The target is a haloacid dehalogenase superfamily protein from Eubacteriales.

Target sequence: MKGAIFDIDGTLLDSMSMWDHAGEWYLARLGIKAEPGLGRRLLPMSMEQAARYMREQYCLAQTEAEIVSGVEETVSRYYRDEVLPKAGVAEFLNQLEKHGFVMAAATSSSRKEVEAALSRCGLKAFFRHIFTCTEVGAGKDRPDIYYEALSCLGTEKTRTWVFEDALHAAVTAKHAGFAVAGVYDEASGMDQEALKKISDYYLKDFKDFPAFYRIASGAGE

Starting minibinder sequence: MIEDYEELLFAADEIAVFFLRRVKKTDSEEVKERLLEEFEKEIDKVVEKFEEVLSKVEPSEDIEQLAPSFYREIKRKRFRMRLAVS

Here is the predicted structure of the unmutated complex.
């Protein structure tokens, strides 16, 4: 029996770029057009610093605390109502299931937001269980979440694929002995070559299941 | 640079898990606010170290893509912490 463990943000969901837009989207809800490049300017700031900047720059009547809460709600609405799967995900997961893969999710994000997004996208039913780093008690600098998922799936580690877009998480999974499918995400930046190098397979998108399956179904090597 | 990037994100992961678990174990709003403040101080240290590393390397197209990637990961962790304390 074959296993697959999926990261969510930046892997199955096209969600990482929202951090470039959260402030702009918040201002739009207030009827205010953001300056070009606002996302880039806010990105390195704390939530309080970004709120202070926007308050001053756009002469907002809201307090800094109200602005922080408004941006948080904007992000939560995005997960609930907007986020889309990467191209080809639904069919790829369907094909995995048809070919005898059992699947779990392993996320560093909150259970509430991830479950809402996966349910709306029609993807939640594919997963035997969703594991979060917080509930497991370890970040993706440690293999703990992948081991919990492996135990749940009941598959052999060497026949279990970890799908990840984040280089640091992919390194953890590879060093722990999992097969690694590296996934392209535009927001991950220049890490593509490093991710390709450590991965046993690399996906630009989820449209070519047969290519993945030829690697995963062979002698396992 | 990639090694520094990975090490700093590993540190941020450890910080996030540590504080999120402590928030989950309390109903006290005062304790949650203190945990948020401590979390932000620790995350700020990671960001400061990243910016120090950036100041020592030549500007390039690769660096211009790496910095936004780092900051997105940091912002995701800050959002998760704020969601947990709210």
């Amino acid at each position: 029996m074959k296993g697959a463990i999926f990261d969510i943000d930046g892997t199955l969901l096209d969600s990482m770029s929202m951090w470039d837009h959260a402030g702009e989207w918040y201002l739009a809800r207030l009827g205010i057009k953001a300056e070009p490049g606002l996302g880039r300017r806010l990105l390195p700031m704390s939530m309080e610093q970004a709120a202070r900047y926007m308050r001053e720059q756009y002469c907002l009547a809201q307090t800094e605390a109200e602005i922080v809460s408004g941006v948080e709600e904007t992000v939560s609405r995005y997960y609930r109502d907007e986020v889309l799967p990467k191209a080809g995900v639904a069919e790829f997961l369907n094909q995995l299931e048809k070919h005898g893969f059992v699947m779990a999710a392993a996320t560093s994000s909150s259970r509430k937001e991830v479950e809402a997004a996966l349910s709306r996208c029609g993807l939640k039913a594919f997963f035997r269980h969703i594991f979060t780093c917080t509930e497991v008690g370890a970040g993706k600098d440690r293999p703990d979440i992948y081991y919990e998922a492996l135990s749940c799936l009941g598959t052999e580690k060497t026949r279990t694929w970890v799908f990840e877009d984040a280089l640091h998480a992919a390194v953890t999974a590879k060093h722990a002995g999992f097969a690694v499918a590296g996934v392209y995400d535009e927001a991950s930046g220049m890490d593509q070559e490093a991710l390709k190098k450590i991965s046993d397979y690399y996906l630009k998108d989820f449209k070519d299941f047969p290519a993945f399956y030829r690697i995963a179904s062979g002698a396992g090597e | 640079m990639i090694e520094d990037y990975e090490e700093l994100l590993f540190a941020a992961d450890e910080i996030a898990v540590f504080f999120l678990r402590r928030v989950k174990k309390t109903d006290s709003e005062e304790v949650k606010e203190r945990l948020l403040e401590e979390f932000e101080k620790e995350i700020d240290k990671v960001v400061e170290k990243f910016e120090e590393v950036l100041s020592k390397v030549e500007p390039s197209e690769d660096i211009e893509q790496l910095a936004p990637s780092f900051y997105r990961e940091i912002k995701r962790k800050r959002f998760r912490m704020r969601l947990a304390v709210s």

All structures and outcomes here are model-based predictions, and none has been tested experimentally.

## Trial 1: Position 71

The starting design is our first parent sequence, and its Y71 rests against target L43 and P44. We need a binder at least as good. Does Y to V at position 71 clear that bar?

Result: No, it is predicted to fall far short. Valine only grazes L43, and several contacts elsewhere disappear. It is probably too short to cover the patch that the ring reaches.

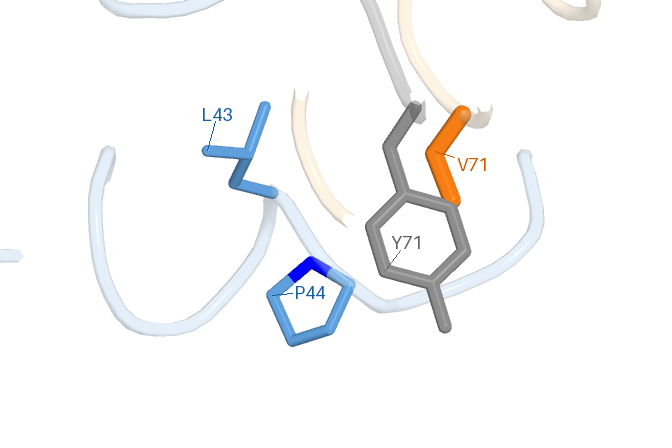
Y to V at position 71 beside target L43 and P44, with the old side chain gray, the new one orange and target residues blue. Each close-up shows one of several predicted models, with close polar atoms joined by dashes; the discussion ignores those that don't recur across predictions.

## Trial 2: Position 79

Binder F79, in helix 3, lies against target W19, E72 and V75. Is F to P at position 79 expected to enhance or reduce affinity?

Result: It is expected to reduce it greatly. The proline cannot be placed with confidence, so its contacts are unknown. Losing the aromatic ring and disrupting the helix are both plausible costs.

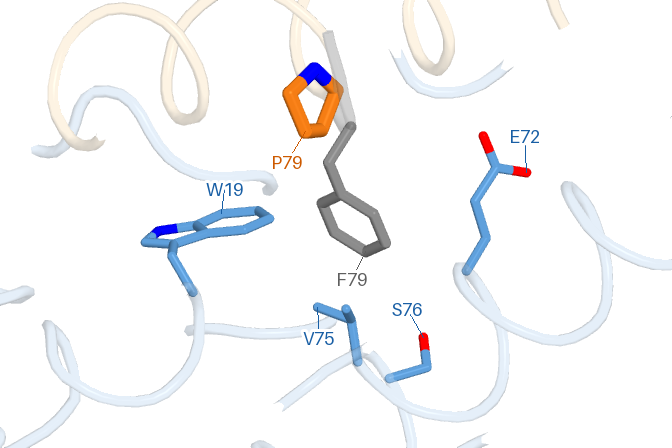
F to P at position 79, with target W19, E72, V75 and S76.

## Trial 3: Position 69

Binder S69 just brushes target A187 and S188. How would S to Y at position 69 change the interaction?

Result: In the model, it likely wouldn't change it, so serine stays. Tyrosine settles against S188, but binder E6 and R72 lose their packing against target L167 and A187, respectively. The gain and losses may cancel.

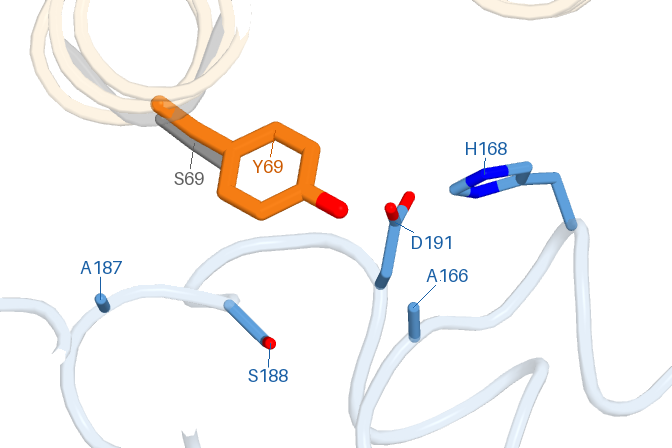
S to Y at position 69, with target A166, H168, A187, S188 and D191.

## Trial 4: Position 13

Binder D13, in helix 1, hydrogen-bonds to target H168 while sitting near another negative charge, target D141. Does the variant with D to Q at position 13 outperform the parent sequence at binding?

Result: No, it is predicted to underperform. Glutamine meets target G139 but lacks the bond to H168, and binder R21 loses its hydrogen bond to the backbone of target T134. Those bonds seem to be worth more than relief from charge repulsion.

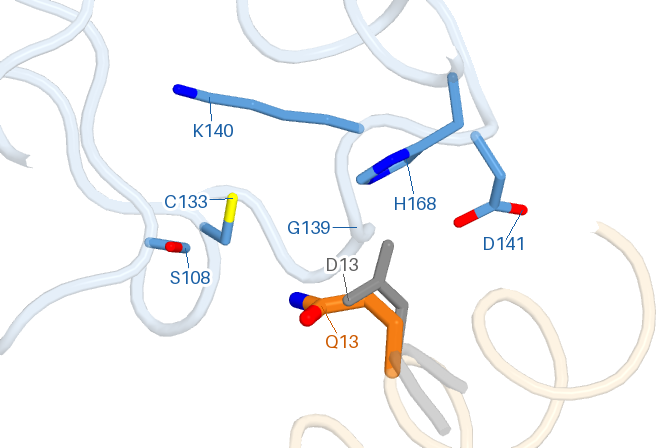
D to Q at position 13, with target residues including G139, D141 and H168.

## Trial 5: Position 14

Binder E14 touches target D141, again pairing two negative charges. Is the variant with E to L at position 14 at least as good as the parent sequence?

Result: Yes, it is predicted to match it, though the replacement is not kept. Leucine hardly reaches D141, so any relief from repulsion may be offset by lost contact.

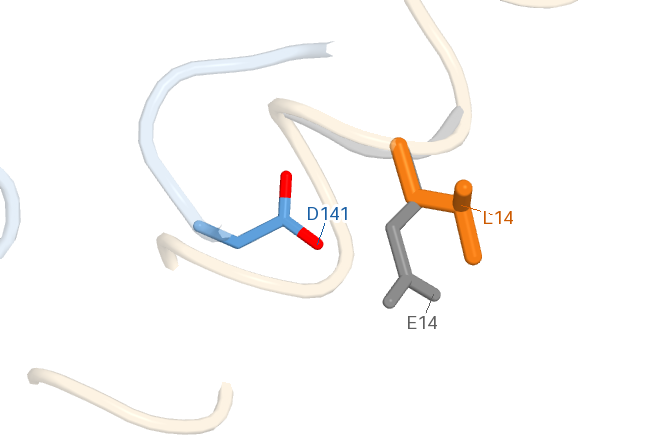
E to L at position 14, with target D141.

## Trial 6: Position 68

Binder P68, in helix 3, makes only glancing contact with target L43. Should we expect P to R at position 68 to raise or lower affinity?

Result: It is expected to raise it, and this variant becomes the parent sequence. Arginine lies against target L43 and R40, despite sharing the latter's positive charge, and binder I2 gains contact with target L167. Better packing, or the removal of a proline from the helix, may explain the gain.

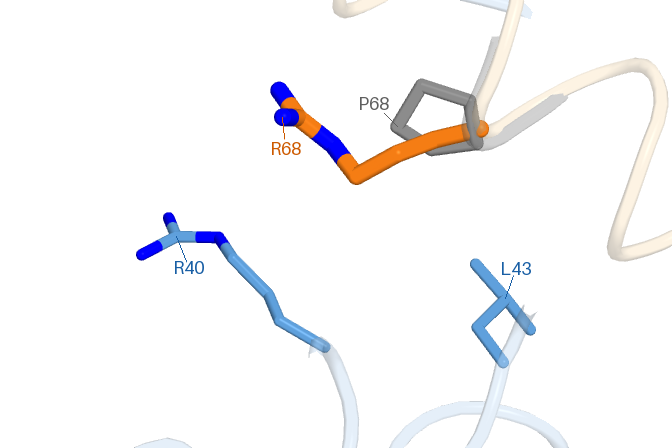
P to R at position 68, with target R40 and L43.

## Trial 7: Position 9

Binder L9 leans on target H168. What would L to I at position 9 do to the interaction?

Result: It is predicted to leave it much the same, and leucine stays. Isoleucine keeps the H168 contact, while other contacts along binder helix 1 come and go. Either hydrophobic shape appears to serve.

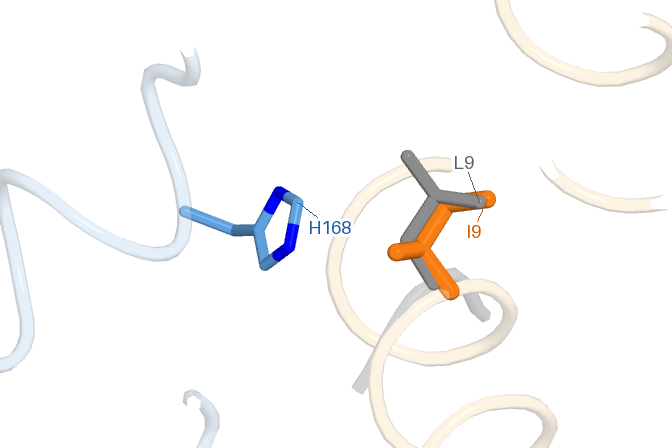
L to I at position 9, with target H168.

## Trial 8: Position 5

In the parent sequence, Y5 touches target D191 and hydrogen-bonds to it. Does Y to Q at position 5 give better binding?

Result: No, the two are predicted to perform alike, so tyrosine remains. Glutamine makes little contact with D191, which suggests that the tyrosine's hydrogen bond adds little overall.

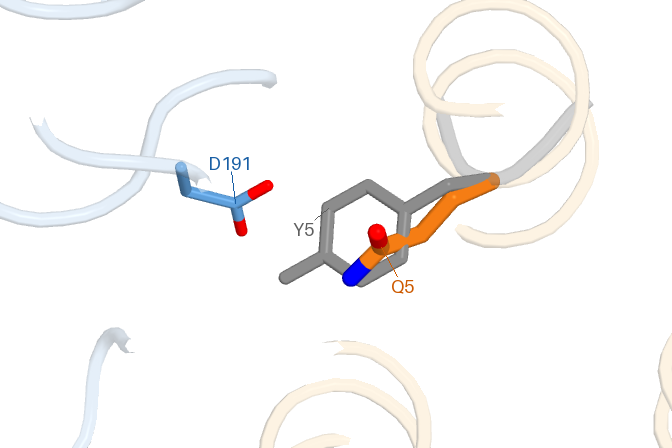
Y to Q at position 5, with target D191.

## Trial 9: Position 24

Binder K24 forms a salt bridge with target E135. The replacement K to E at position 24 reverses its charge. Does this variant clear the bar set by the parent sequence?

Result: Yes, it is predicted to surpass it, and E24 joins R68 in the parent sequence. Glutamate gives up the salt bridge and rests against target T134, while binder F79 gains contact with target S76. These contacts do not clearly explain the gain, although salt bridges exposed to water often contribute little.

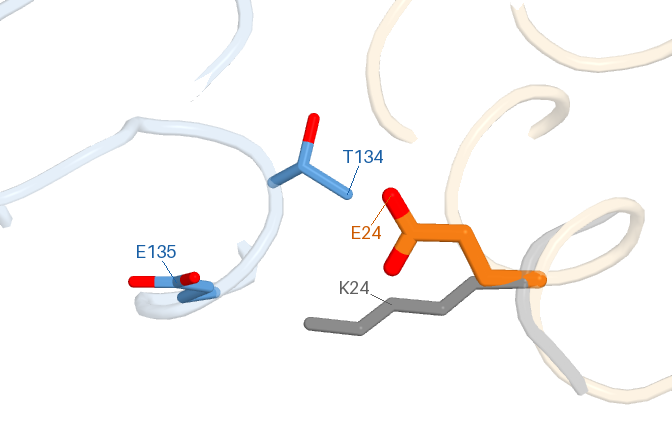
K to E at position 24, with target T134 and E135.

## Trial 10: Position 73

Binder E73 only skims target M16 and A166. Is E to W at position 73 expected to be affinity-enhancing or affinity-reducing?

Result: It is expected to be strongly reducing. Tryptophan reaches target H168, and binder D13 gains a hydrogen bond to the backbone of target K140, but binder Y5 and L66 lose their hold on target D191. The bulky ring may force this part of the interface to rearrange.

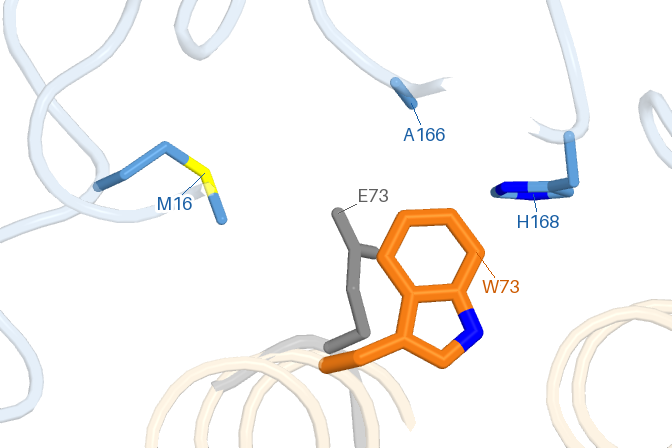
E to W at position 73, with target M16, A166 and H168.

## Trial 11: Position 17

Binder V17 nestles against target C133, G137 and A138. How would V to H at position 17 affect the interaction?

Result: In the model, it would weaken it. Histidine hydrogen-bonds to the backbone of G137 and A138 but loses C133, and binder R21 no longer packs against target T134. A compact nonpolar group probably fits better, and the new bonds may not repay the cost of stripping water from histidine.

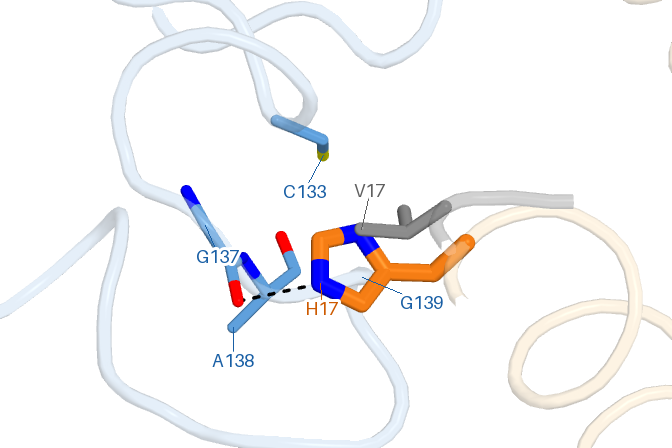
V to H at position 17, with target C133, G137, A138 and G139.

## Trial 12: Position 13

Binder D13 now touches the like-charged target D141 and still hydrogen-bonds to target H168. Does the variant with D to H at position 13 bind better than the parent sequence?

Result: No, it is predicted to underperform by a wide margin. Like glutamine, histidine meets target G139 and loses the bond to H168. Binder L9 and F10 also lose contact with H168, and new polar contacts from binder R80 to target D9 and S109 do not appear to compensate. Both replacements point to the value of the aspartate's hydrogen bond.

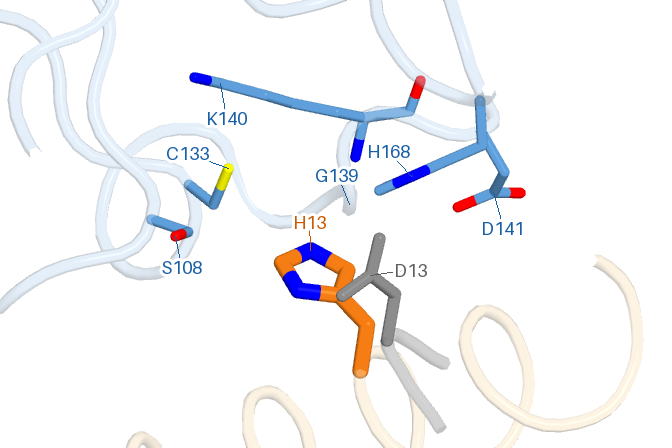
D to H at position 13, with target residues including G139, D141 and H168.

## Trial 13: Position 10

Binder F10 lies against target D141 and H168. Does F to L at position 10 give a binder at least as good as the parent sequence?

Result: No, it is predicted to fall short. Leucine keeps both partners, yet binder L9, V17 and L66 lose contact with target H168, C133 and D191, respectively. The broader aromatic ring may help seat the binder as a whole.

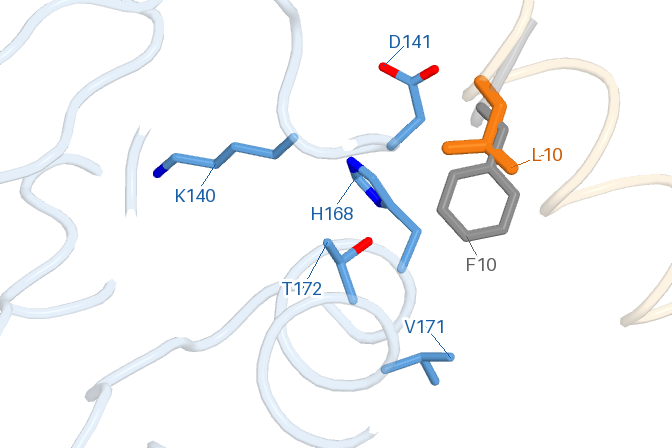
F to L at position 10, with target K140, D141, H168, V171 and T172.

## Trial 14: Position 6

In the parent sequence, E6 makes only faint contact with target L167, H168 and V171. Is E to V at position 6 expected to enhance or reduce affinity?

Result: It is expected to enhance it greatly, and V6 enters the parent sequence. Valine packs against L167 and H168. Binder D13 gains a hydrogen bond to the backbone of target K140, while binder R78 loses one to that of target M45. The largely nonpolar patch around L167 likely suits a small hydrophobic side chain better than a charged one.

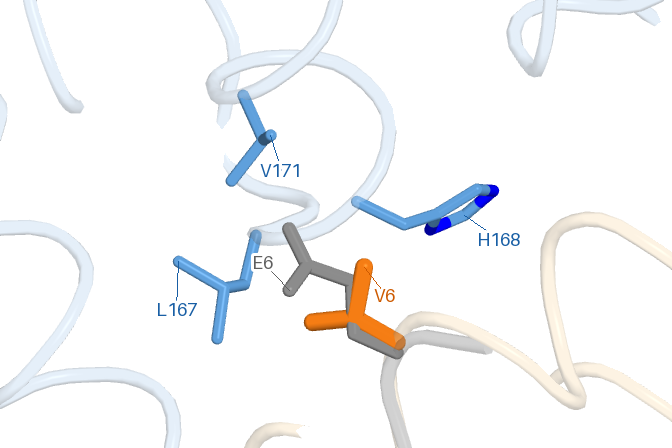
E to V at position 6, with target L167, H168 and V171.

## Trial 15: Position 68

Binder R68 contacts target L43 and the similarly charged R40. How would R to Q at position 68 change the interaction?

Result: It is predicted to make little difference, so arginine stays. Glutamine keeps L43 and loses both the contact with R40 and the charge conflict. The earlier gain therefore probably comes from reaching L43 or removing proline, with no need for a positive charge.

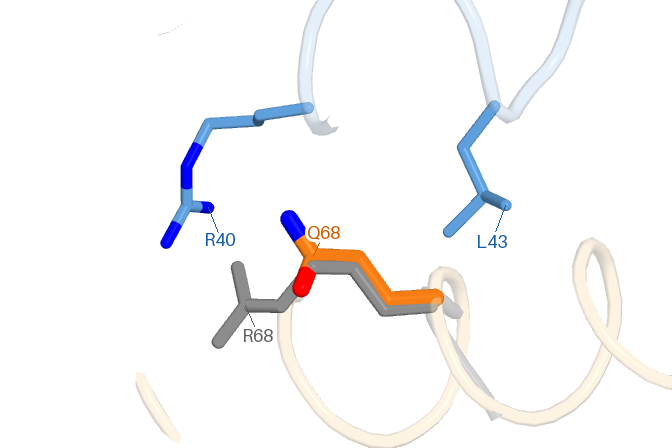
R to Q at position 68, with target R40 and L43.

## What the target wants

The best design overall carries E to V at position 6, K to E at position 24 and P to R at position 68, and is predicted to bind far better than the start.

Final sequence: MIEDYVELLFAADEIAVFFLRRVEKTDSEEVKERLLEEFEKEIDKVVEKFEEVLSKVEPSEDIEQLARSFYREIKRKRFRMRLAVS

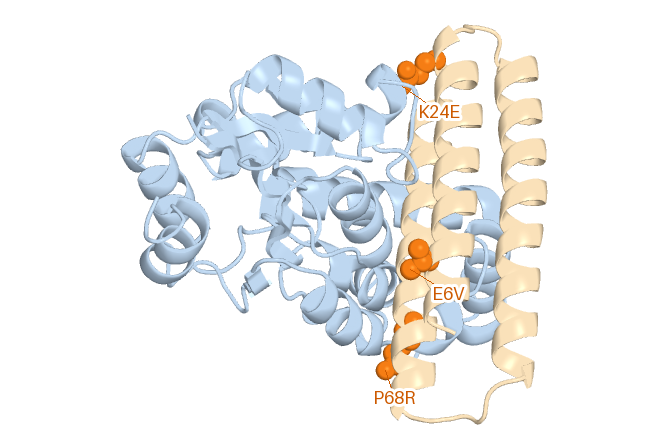
The whole final complex, with the target pale blue, the binder pale orange and side chains that differ from the start as orange spheres.

On binder helix 1, the predictions favor a small hydrophobic residue at position 6 against target L167 and H168, an aromatic ring at 10, aspartate at 13 to bond with target H168, and compact valine at 17. Glutamate is preferred to lysine at 24, for uncertain reasons.

On helix 3, they favor aromatic residues at 71, against target L43 and P44, and at 79, against target W19, E72 and V75, although only proline is compared there. Arginine or glutamine serves at 68. Binder R72, K75, R76 and R82 supply salt bridges or hydrogen bonds, but no trial tests their importance. Binder positions 5, 9, 14 and 69 each tolerate the one replacement tried.

The predictions argue against proline at binder positions 68 and 79, tryptophan at 73, histidine at 17 and smaller aliphatic side chains at 10 and 71. They also discourage giving up the hydrogen bond of binder D13 merely to remove a nearby pairing of like charges.